Nanobody substitutions at a mixed polar and apolar site on an oxidoreductase

The site posed a problem of mixed chemistry: a binder had to cover apolar helix surfaces while accommodating the acidic side chains and exposed backbone beside them. The target was an SDR family NAD(P)-dependent oxidoreductase from Eubacteriales, and the binder was a 119-residue nanobody. All structures and effects on binding were predicted computationally rather than measured.

Target sequence: MKVLVIGADKGLGALLPGVLKEGGHDVAAGYYNLEGYSGDTDDDILRLQMDVTDETQLLKAADRLKEKYGELDAVIDVAGILLNDDREKNLLEQPLESIRAHMDVNALGLLLAFRSLLPVMAKGSRFFAVTSEGGSFTLAGTLFPAYSVSKTAANKFVQVLRLTLAEQGNTDVDLIAVHPGRMNTEMGRTTANMEPIDSAYGFRDLVEGKTKVDSSKNWFIDYKGNPMPV

Starting nanobody: EVQLVESGGGLVQAGGSLRLFCAASGFTIRDHVIAWLRQAPGKRREWVALIVNIGGTLYAKSVKDRFTISRDNAKNTVSLQMNSLKPEDTAIYFCAKIAPNPNNRFSSWGQGTQVTVSS

In silico complex, binder last:
């Protein structure tokens, strides 16, 4: 399959291209800062500059993808931020620029990535938009408040975009919001499951269809294919 | 036959450094995700660092900025540079090849190498 990973700079995003290539897929990787990439370059991975807040970069990336592959079979959009101000300050105290940054990257960035790549997505392809349990109204809390608001907005963008595609009679691309699991690279895990790598293989299973998903019933799922509460 | 052999452990004072090595045979290390894990006395094994087949790295929060995982494809080895060591870093350190099967995620293990950090 021809698969694009957006947000390949860090975390889950840094694991995904390698895990997908191990599975025998043709892989493209999009970076917020491609110039900062320091890994292997003597492979067949197409590496692209893809700041999700820069529509010009996204459109140039789409042109490169069309030239190399013609069409994509899957996209995993992992691009997102959680800033230190959001870890430390409630919404009544947090600088507005920090709140705006979360909305720009986590919510608007999702919209821009999807609409920039839609023209190069194949019939029967899937776009896995990584959101968060923090975007759920059911899982209420005050931790990471701007991040949570931005991920709620991201989930709503996915819902509205799905309805928009349906109204246009477009059944070619399936857009799915996915909670990636708890990505805790800042604290050591005491479990053997190593959540980041389990999430990466979970996304490979989603791409390969080994995990069955009926998005007409549940468009917001976790990396194992389980329904997430809206 | 897939084999992984850890070396480079020892006794070191707090604040000191050690470099661990993992030599692989029976597979090409460059093509796989390799992990360092550790197990302290009376504790469960925990992951420490990962290196993916494309050179990307990921660290547990407890070791970030102190430990560096790297790969030498010509020697078919992975290493772990450990700086600013603390007594809580005392553990047996293992390298492992990561597998796709969630029921056997760590399909190949070395015997481990002991790191002891004295206060």
């Amino acid at each position: 399959m021809k698969v694009l990973v957006i947000g390949a700079d860090k975390g889950l995003g840094a694991l995904l291209p390698g895990v997908l290539k191990e599975g025998g897929h043709d892989v493209a990787a999009g970076y917020y800062n491609l110039e900062g990439y320091s890994g292997d370059t003597d492979d067949d991975i197409l590496r692209l500059q893809m700041d999700v807040t820069d529509e010009t970069q996204l459109l140039k990336a789409a042109d490169r993808l069309k030239e190399k592959y013609g069409e994509l079979d899957a996209v995993i959009d992992v691009a997102g931020i959680l800033l230190n101000d959001d870890r430390e300050k409630n919404l009544l105290e947090q600088p507005l620029e920090s709140i705006r940054a979360h909305m720009d990257v986590n919510a608007l960035g999702l919209l821009l990535a999807f609409r920039s790549l839609l023209p190069v997505m194949a019939k029967g392809s899937r776009f896995f938009a990584v959101t968060s349990e923090g975007g759920s109204f059911t899982l209420a809390g005050t931790l990471f408040p701007a991040y949570s608001v931005s991920k709620t907005a991201a989930n709503k963008f996915v819902q509205v975009l799905r309805l928009t595609l349906a109204e246009q009679g477009n059944t070619d691309v399936d857009l799915i919001a996915v909670h990636p699991g708890r990505m805790n690279t800042e604290m050591g895990r005491t479990t053997a499951n190593m959540e980041p790598i389990d999430s990466a293989y979970g996304f490979r299973d989603l791409v390969e269809g080994k995990t069955k998903v009926d998005s007409s019933k549940n468009w917001f799922i976790d990396y194992k294919g389980n329904p997430m509460p809206v | 036959e897939v084999q992984l052999v850890e070396s480079g452990g020892g006794l070191v004072q707090a604040g000191g450094s050690l470099r661990l090595f993992c030599a692989a045979s029976g597979f090409t290390i460059r093509d796989h995700v390799i992990a360092w894990l550790r197990q302290a006395p009376g504790k469960r094994r925990e992951w420490v660092a990962l290196i993916v087949n494309i050179g990307g790295t990921l660290y547990a929060k407890s070791v970030k900025d102190r430990f560096t995982i790297s790969r030498d494809n010509a020697k078919n080895t992975v290493s772990l540079q450990m700086n600013s060591l603390k007594p809580e870093d005392t553990a047996i350190y293992f390298c492992a090849k990561i597998a796709p099967n969630p029921n056997n995620r760590f399909s190949s293990w070395g015997q481990g190498t002991q790191v002891t950090v004295s206060s």

Residues were numbered sequentially along each chain, without an antibody numbering scheme. Initially, the binder's CDR2 loop lay against target Leu15, Pro17 and Gly18, while CDR3 met target Met194, Asp198 and Tyr201. In each round a script made substitutions in the best design so far, the incumbent.

The first round combined R30K in CDR1 with Y59H in CDR2. Arg30 had no stable partner, and Tyr59 only grazed target Thr185. Predicted association was favored over the starting design, and both substitutions were kept. Lys30 formed a salt bridge with target Asp42, while His59 made no lasting contact. The new charge pair may have helped, but neither substitution was tested alone.

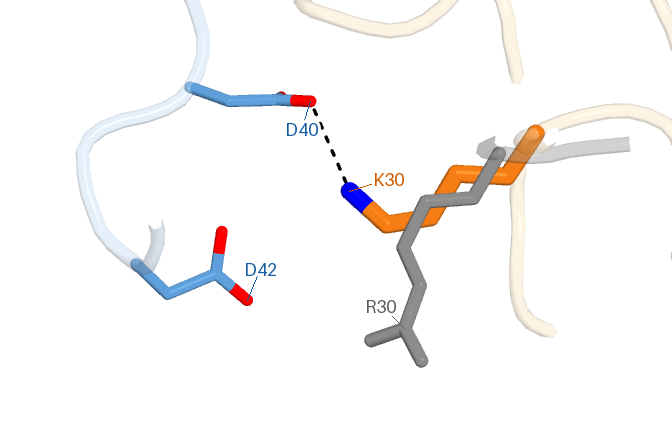
R30K near target Asp40 and Asp42, with the old side chain gray, the new one orange and target residues blue. Only one of the repeated predictions is pictured each time, with dashes for its possible hydrogen bonds; some don't hold up in repeat predictions, and the text doesn't count them.

Next, I98Y replaced a CDR3 isoleucine that lightly touched target Met194, Ile197 and Tyr201. Modelled binding became much worse, and the incumbent stood. The nanobody could not be placed with confidence, so crowding by the larger ring remained a conjecture.

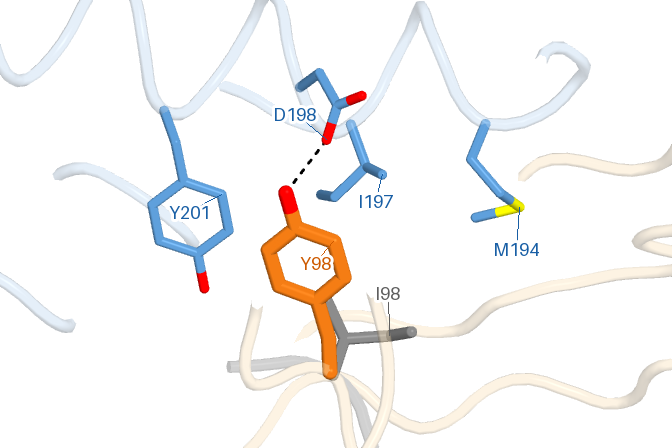
I98Y with target Met194, Ile197, Asp198 and Tyr201.

The third round paired V33F in CDR1 with L58F in CDR2. Val33 had skimmed target Ile197 and Tyr201, and Leu58 had rested on target Gly11, Leu15 and Pro196. The variant gained predicted affinity and became the incumbent. Phe33 packed against target Gly18, Val19 and Ile197, and Phe58 against target Ala14, Leu15 and Met187, although some neighboring CDR2 contacts lapsed. Each ring bridged separate stretches of the target, suggesting better apolar coverage, but their contributions could not be separated.

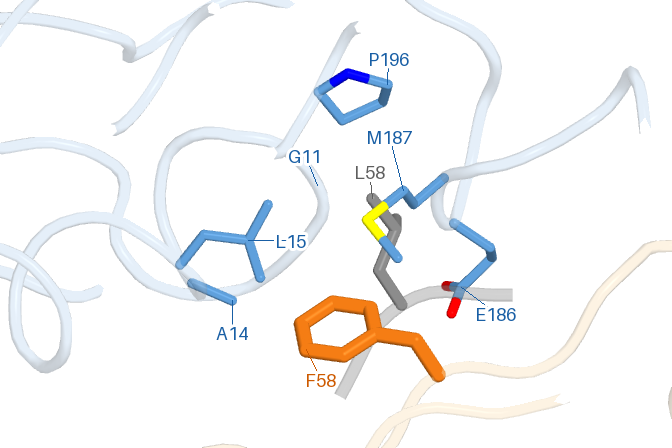
L58F among target Gly11, Ala14, Leu15, Met187 and Pro196.

G56A was then tried with I98Y. Gly56 in CDR2 had no regular partner, and Ile98 brushed target Ile197 and Tyr201. The change greatly decreased predicted affinity and was discarded. Ala56 just reached target Ala14. Tyr98 packed on target Ile197 and Tyr201, but binder Arg105 lost both residues and binder Phe33 lost Ile197. The tyrosine may have displaced useful contacts, consistent with its earlier result alone.

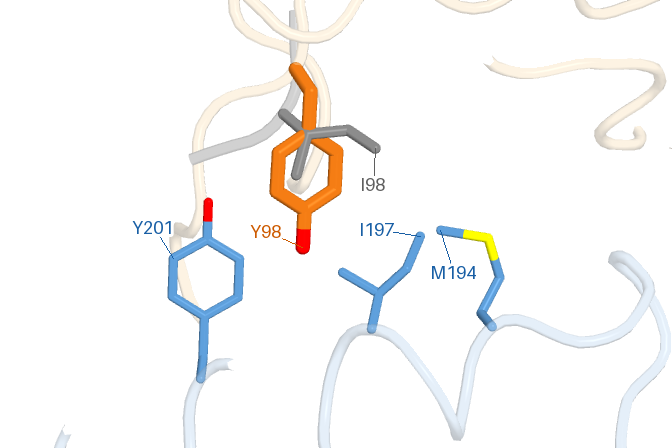
I98Y beside target Met194, Ile197 and Tyr201.

I54V shortened a CDR2 residue that lay on target Pro17 and Gly18 and hydrogen-bonded through its backbone to target Tyr37 and Asp40. This substitution hindered predicted binding and was not kept. Val54 preserved the hydrogen bonds but lost Pro17, suggesting that the extra carbon of isoleucine improved the fit.

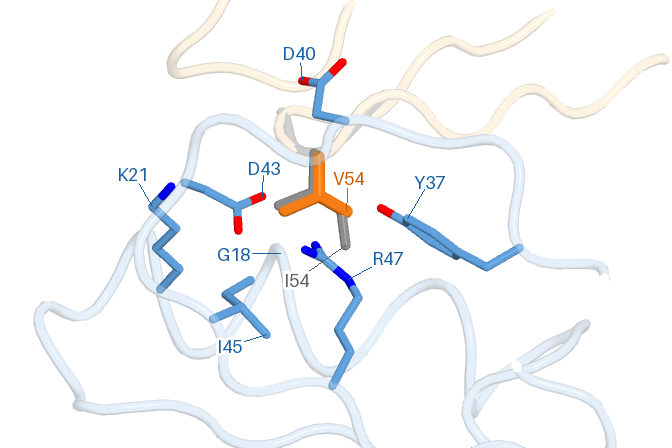
I54V with target Gly18, Tyr37, Asp40 and Ile45.

The sixth round joined I54V, at that same CDR2 contact, to A99D in CDR3, where alanine scarcely reached target Tyr201. The pair pushed predicted binding downward and was dropped. Val54 touched target Ile45 but again lacked Pro17, Asp99 stayed peripheral, and binder Arg105 lost target Ile197. The valine may have been enough to explain the decline.

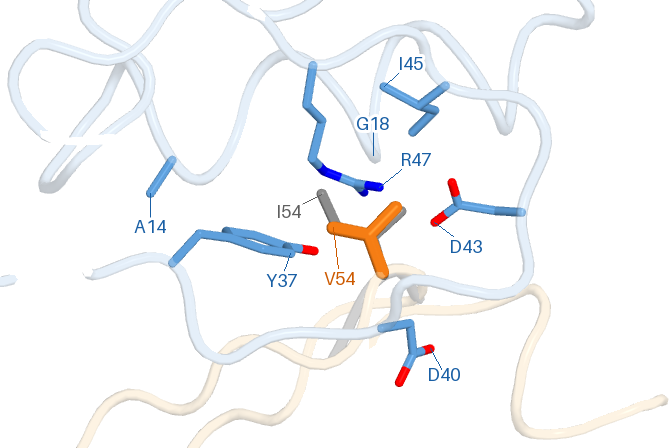
I54V near target Ala14, Gly18, Tyr37, Asp40 and Ile45.

A99R and P102S both altered CDR3, where Ala99 bordered target Tyr201 and Pro102 had no settled contact. Computed association was strongly disfavored relative to the incumbent, which remained. Neither new residue engaged the target; binder Trp47 lost target Met187, and binder Ile54 gained target Ile45. These contacts did not readily explain so large a loss.

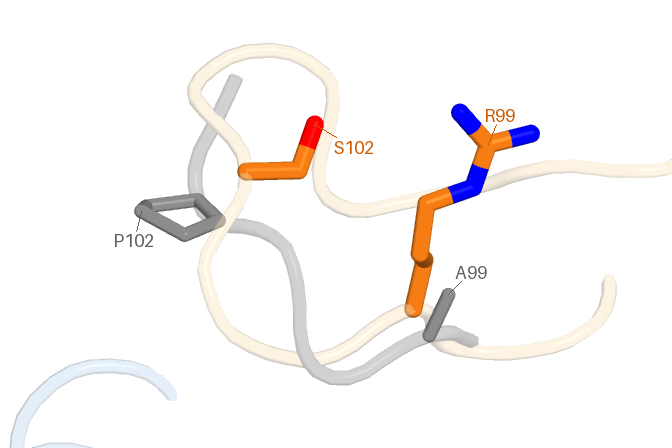
A99R and P102S, with no target residue close enough to draw.

N101R replaced a CDR3 asparagine without a steady partner. Here, predicted binding worsened, and asparagine was retained. Arg101 formed a salt bridge with target Asp205 but also approached the like charge of target Arg204. The nanobody shifted, exchanging several contacts elsewhere. Repulsion and repositioning plausibly outweighed the new bridge.

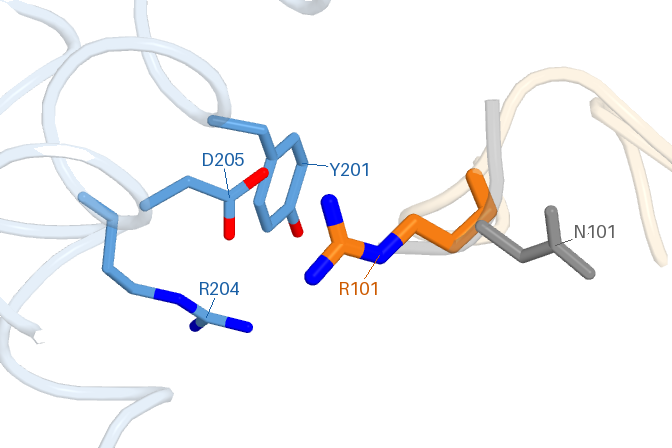
N101R with target Tyr201, Arg204 and Asp205.

The ninth round combined A99I and F106Y in CDR3. Ala99 had grazed target Tyr201, and Phe106 had rested against target Met194. The variant lost predicted affinity and was set aside. Both new residues kept the same partners, leaving the cause unclear, although a hydroxyl near methionine might have been poorly accommodated.

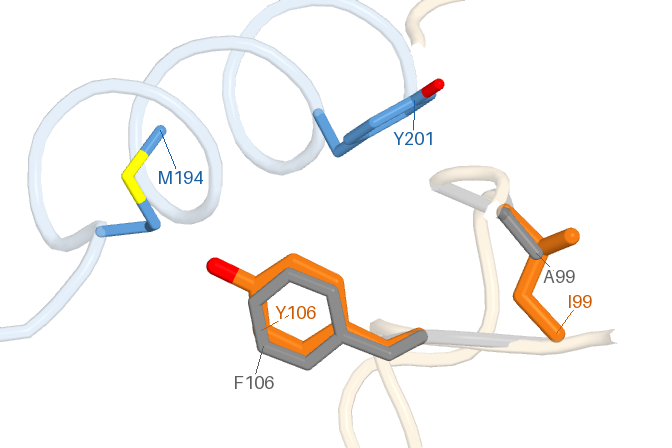
F106Y and A99I with target Met194 and Tyr201.

G55R and I98M followed. Gly55 in CDR2 lay at the edge of target Gly39 and Asp40, and Ile98 lightly met target Ile197 and Tyr201. The change sharply decreased computed affinity, leaving the incumbent in place. No reliable binding arrangement emerged, so the loss could not be traced to either substitution.

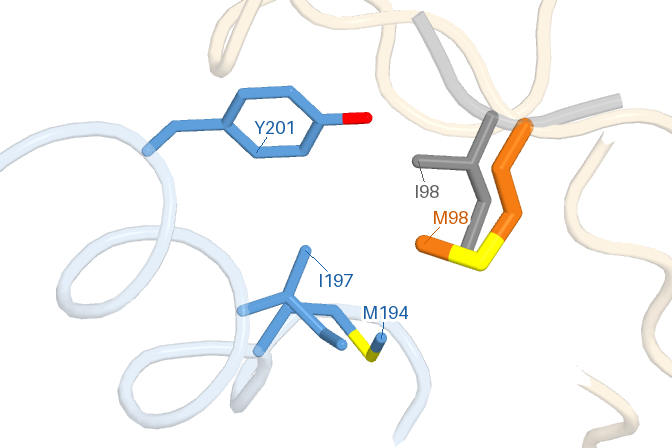
I98M near target Met194, Ile197 and Tyr201.

V52T exchanged a methyl group for a hydroxyl at a CDR2 position in marginal contact with target Leu15. It helped predicted binding and was carried forward. Thr52 touched Leu15 just as lightly, while binder Ile54 regained packing on target Ile45. A polar residue of similar shape may have settled the loop, although its own contacts offered no explanation.

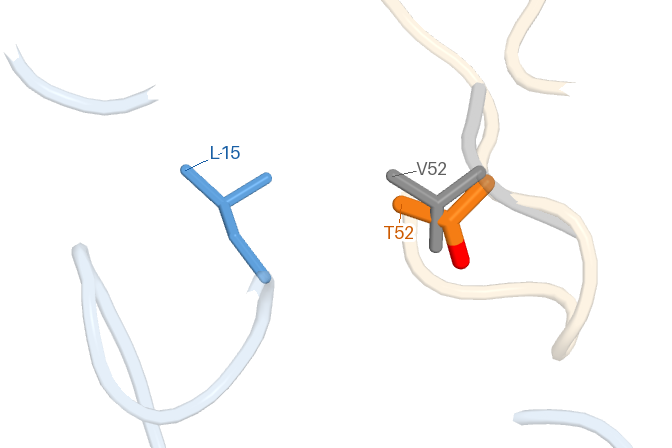
V52T beside target Leu15.

The twelfth round paired I54V with I98F. Ile54 now packed on target Pro17, Gly18 and Ile45, while Ile98 still skimmed target Ile197 and Tyr201. The pair moved predicted binding downward and was rejected. Val54 lost target Gly18 and the backbone bond to target Asp40. Phe98 covered target Met194, Ile197 and Tyr201, and binder Arg105 lost the latter two, again suggesting competition from a ring at position 98.

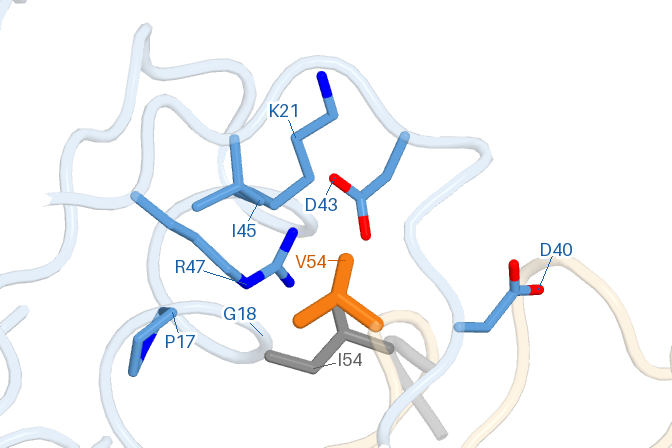
I54V with target Pro17, Gly18, Asp40, Asp43 and Ile45.

I54V was next combined with N101R, changing the isoleucine on target Pro17, Gly18 and Ile45 and the unengaged asparagine. Predicted association was heavily disfavored, and the incumbent held. Val54 kept that packing, but the nanobody shifted, and binder positions 54 and 55 lost their backbone bonds to target Asp40. Arg101 paired with target Asp205 close to target Arg204 and Lys210. Each substitution had been unfavorable alone, and their costs probably accumulated.

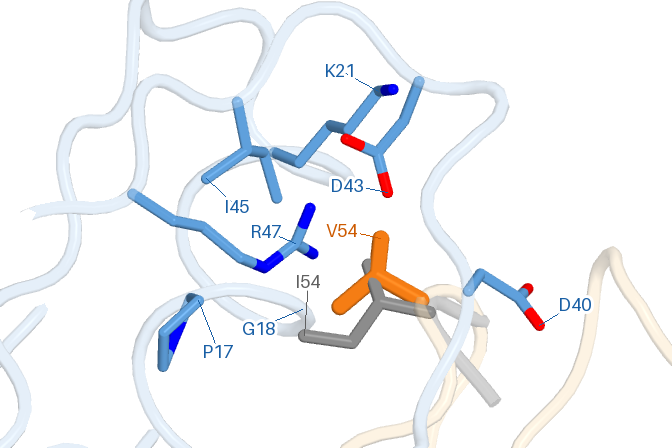
I54V among target Pro17, Gly18, Lys21, Asp40 and Ile45.

I54V and G55Y changed adjacent residues, both bonded through their backbones to target Asp40. Modelled binding became far worse, and neither was kept. Val54 retained only target Gly18, and Tyr55 found no stable partner. Glycine may have permitted a close approach or backbone shape that larger residues could not, although position 55 was never varied alone.

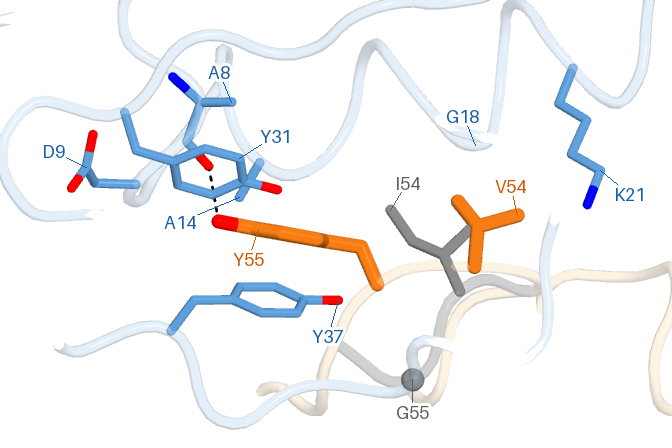
I54V and G55Y with target Ala14, Gly18, Lys21 and Tyr37.

R105D reversed the charge of a CDR3 residue that lay across target Ile197, Asp198 and Tyr201 and formed a salt bridge with Asp198. The variant showed a large loss of predicted affinity and was discarded. Its placement was uncertain, but a short acidic side chain would be expected to sacrifice packing and repel Asp198.

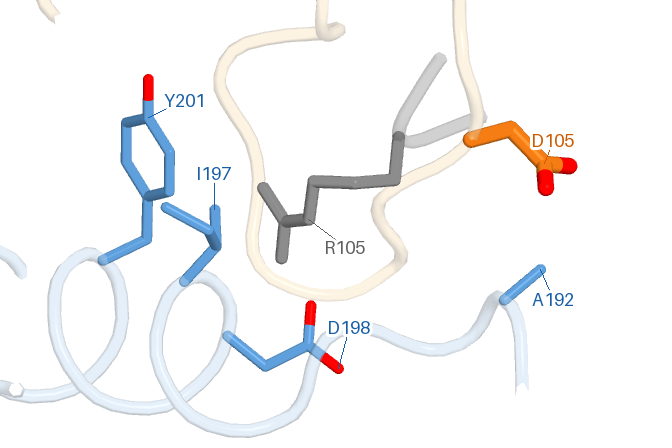
R105D with target Ile197, Asp198 and Tyr201.

G55K was tried with P100L. Gly55 had hydrogen-bonded to target Asp40, and Pro100 in CDR3 had sat against target Tyr201. The change greatly decreased predicted affinity and was not adopted. No dependable complex was obtained. Replacing glycine and proline may have disturbed the shapes of both loops.

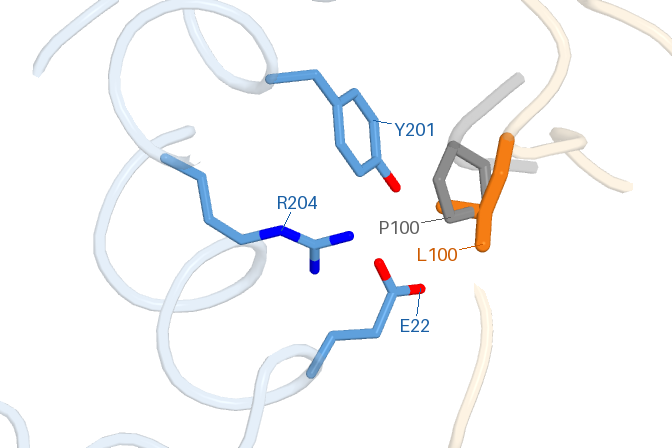
P100L near target Glu22, Tyr201 and Arg204.

The best design was the incumbent from the eleventh round, carrying R30K, V33F, V52T, L58F and Y59H. Its predicted binding was far better than that of the start, and its interface was modelled with confidence.

Final nanobody: EVQLVESGGGLVQAGGSLRLFCAASGFTIKDHFIAWLRQAPGKRREWVALITNIGGTFHAKSVKDRFTISRDNAKNTVSLQMNSLKPEDTAIYFCAKIAPNPNNRFSSWGQGTQVTVSS

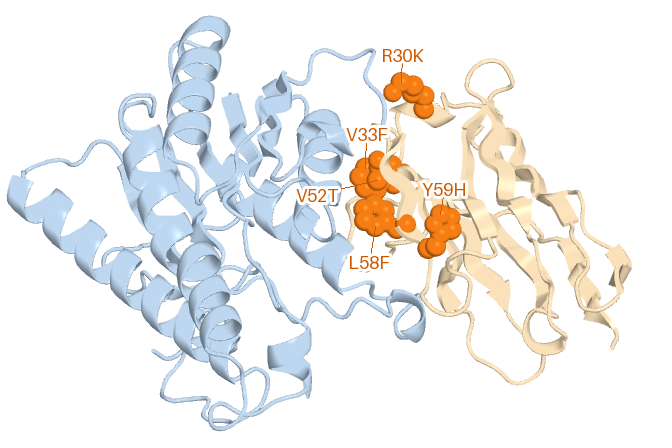
The final complex, with the target pale blue, the binder pale orange and substituted side chains as orange spheres.

Overall, the predictions favored apolar packing bordered by complementary charges. Binder Phe33 and Phe58, introduced together, covered the target helix surface from Ala14 to Val19. Binder Trp47 and Phe106 met target Met194, and binder Pro100 lay on target Tyr201. In CDR2, the preferred residues were threonine at 52, isoleucine at 54 and probably glycine at 55, in a loop that hydrogen-bonded to target Gly18, Tyr37 and Asp40. Basic binder residues answered the target's acids: Arg105 paired with Asp198, Lys61 with Glu186, and both Lys30 and Arg71 with Asp40 in the final model.

The predictions argued against aromatic residues at binder position 98, valine at 54, arginine at 101 and aspartate at 105. Large residues at 55 and replacements of Ala99 also fared poorly, though only combinations were tested. Added bulk or charge was generally disfavored when it came at the cost of the CDR2 backbone bonds or the packing of binder Arg105.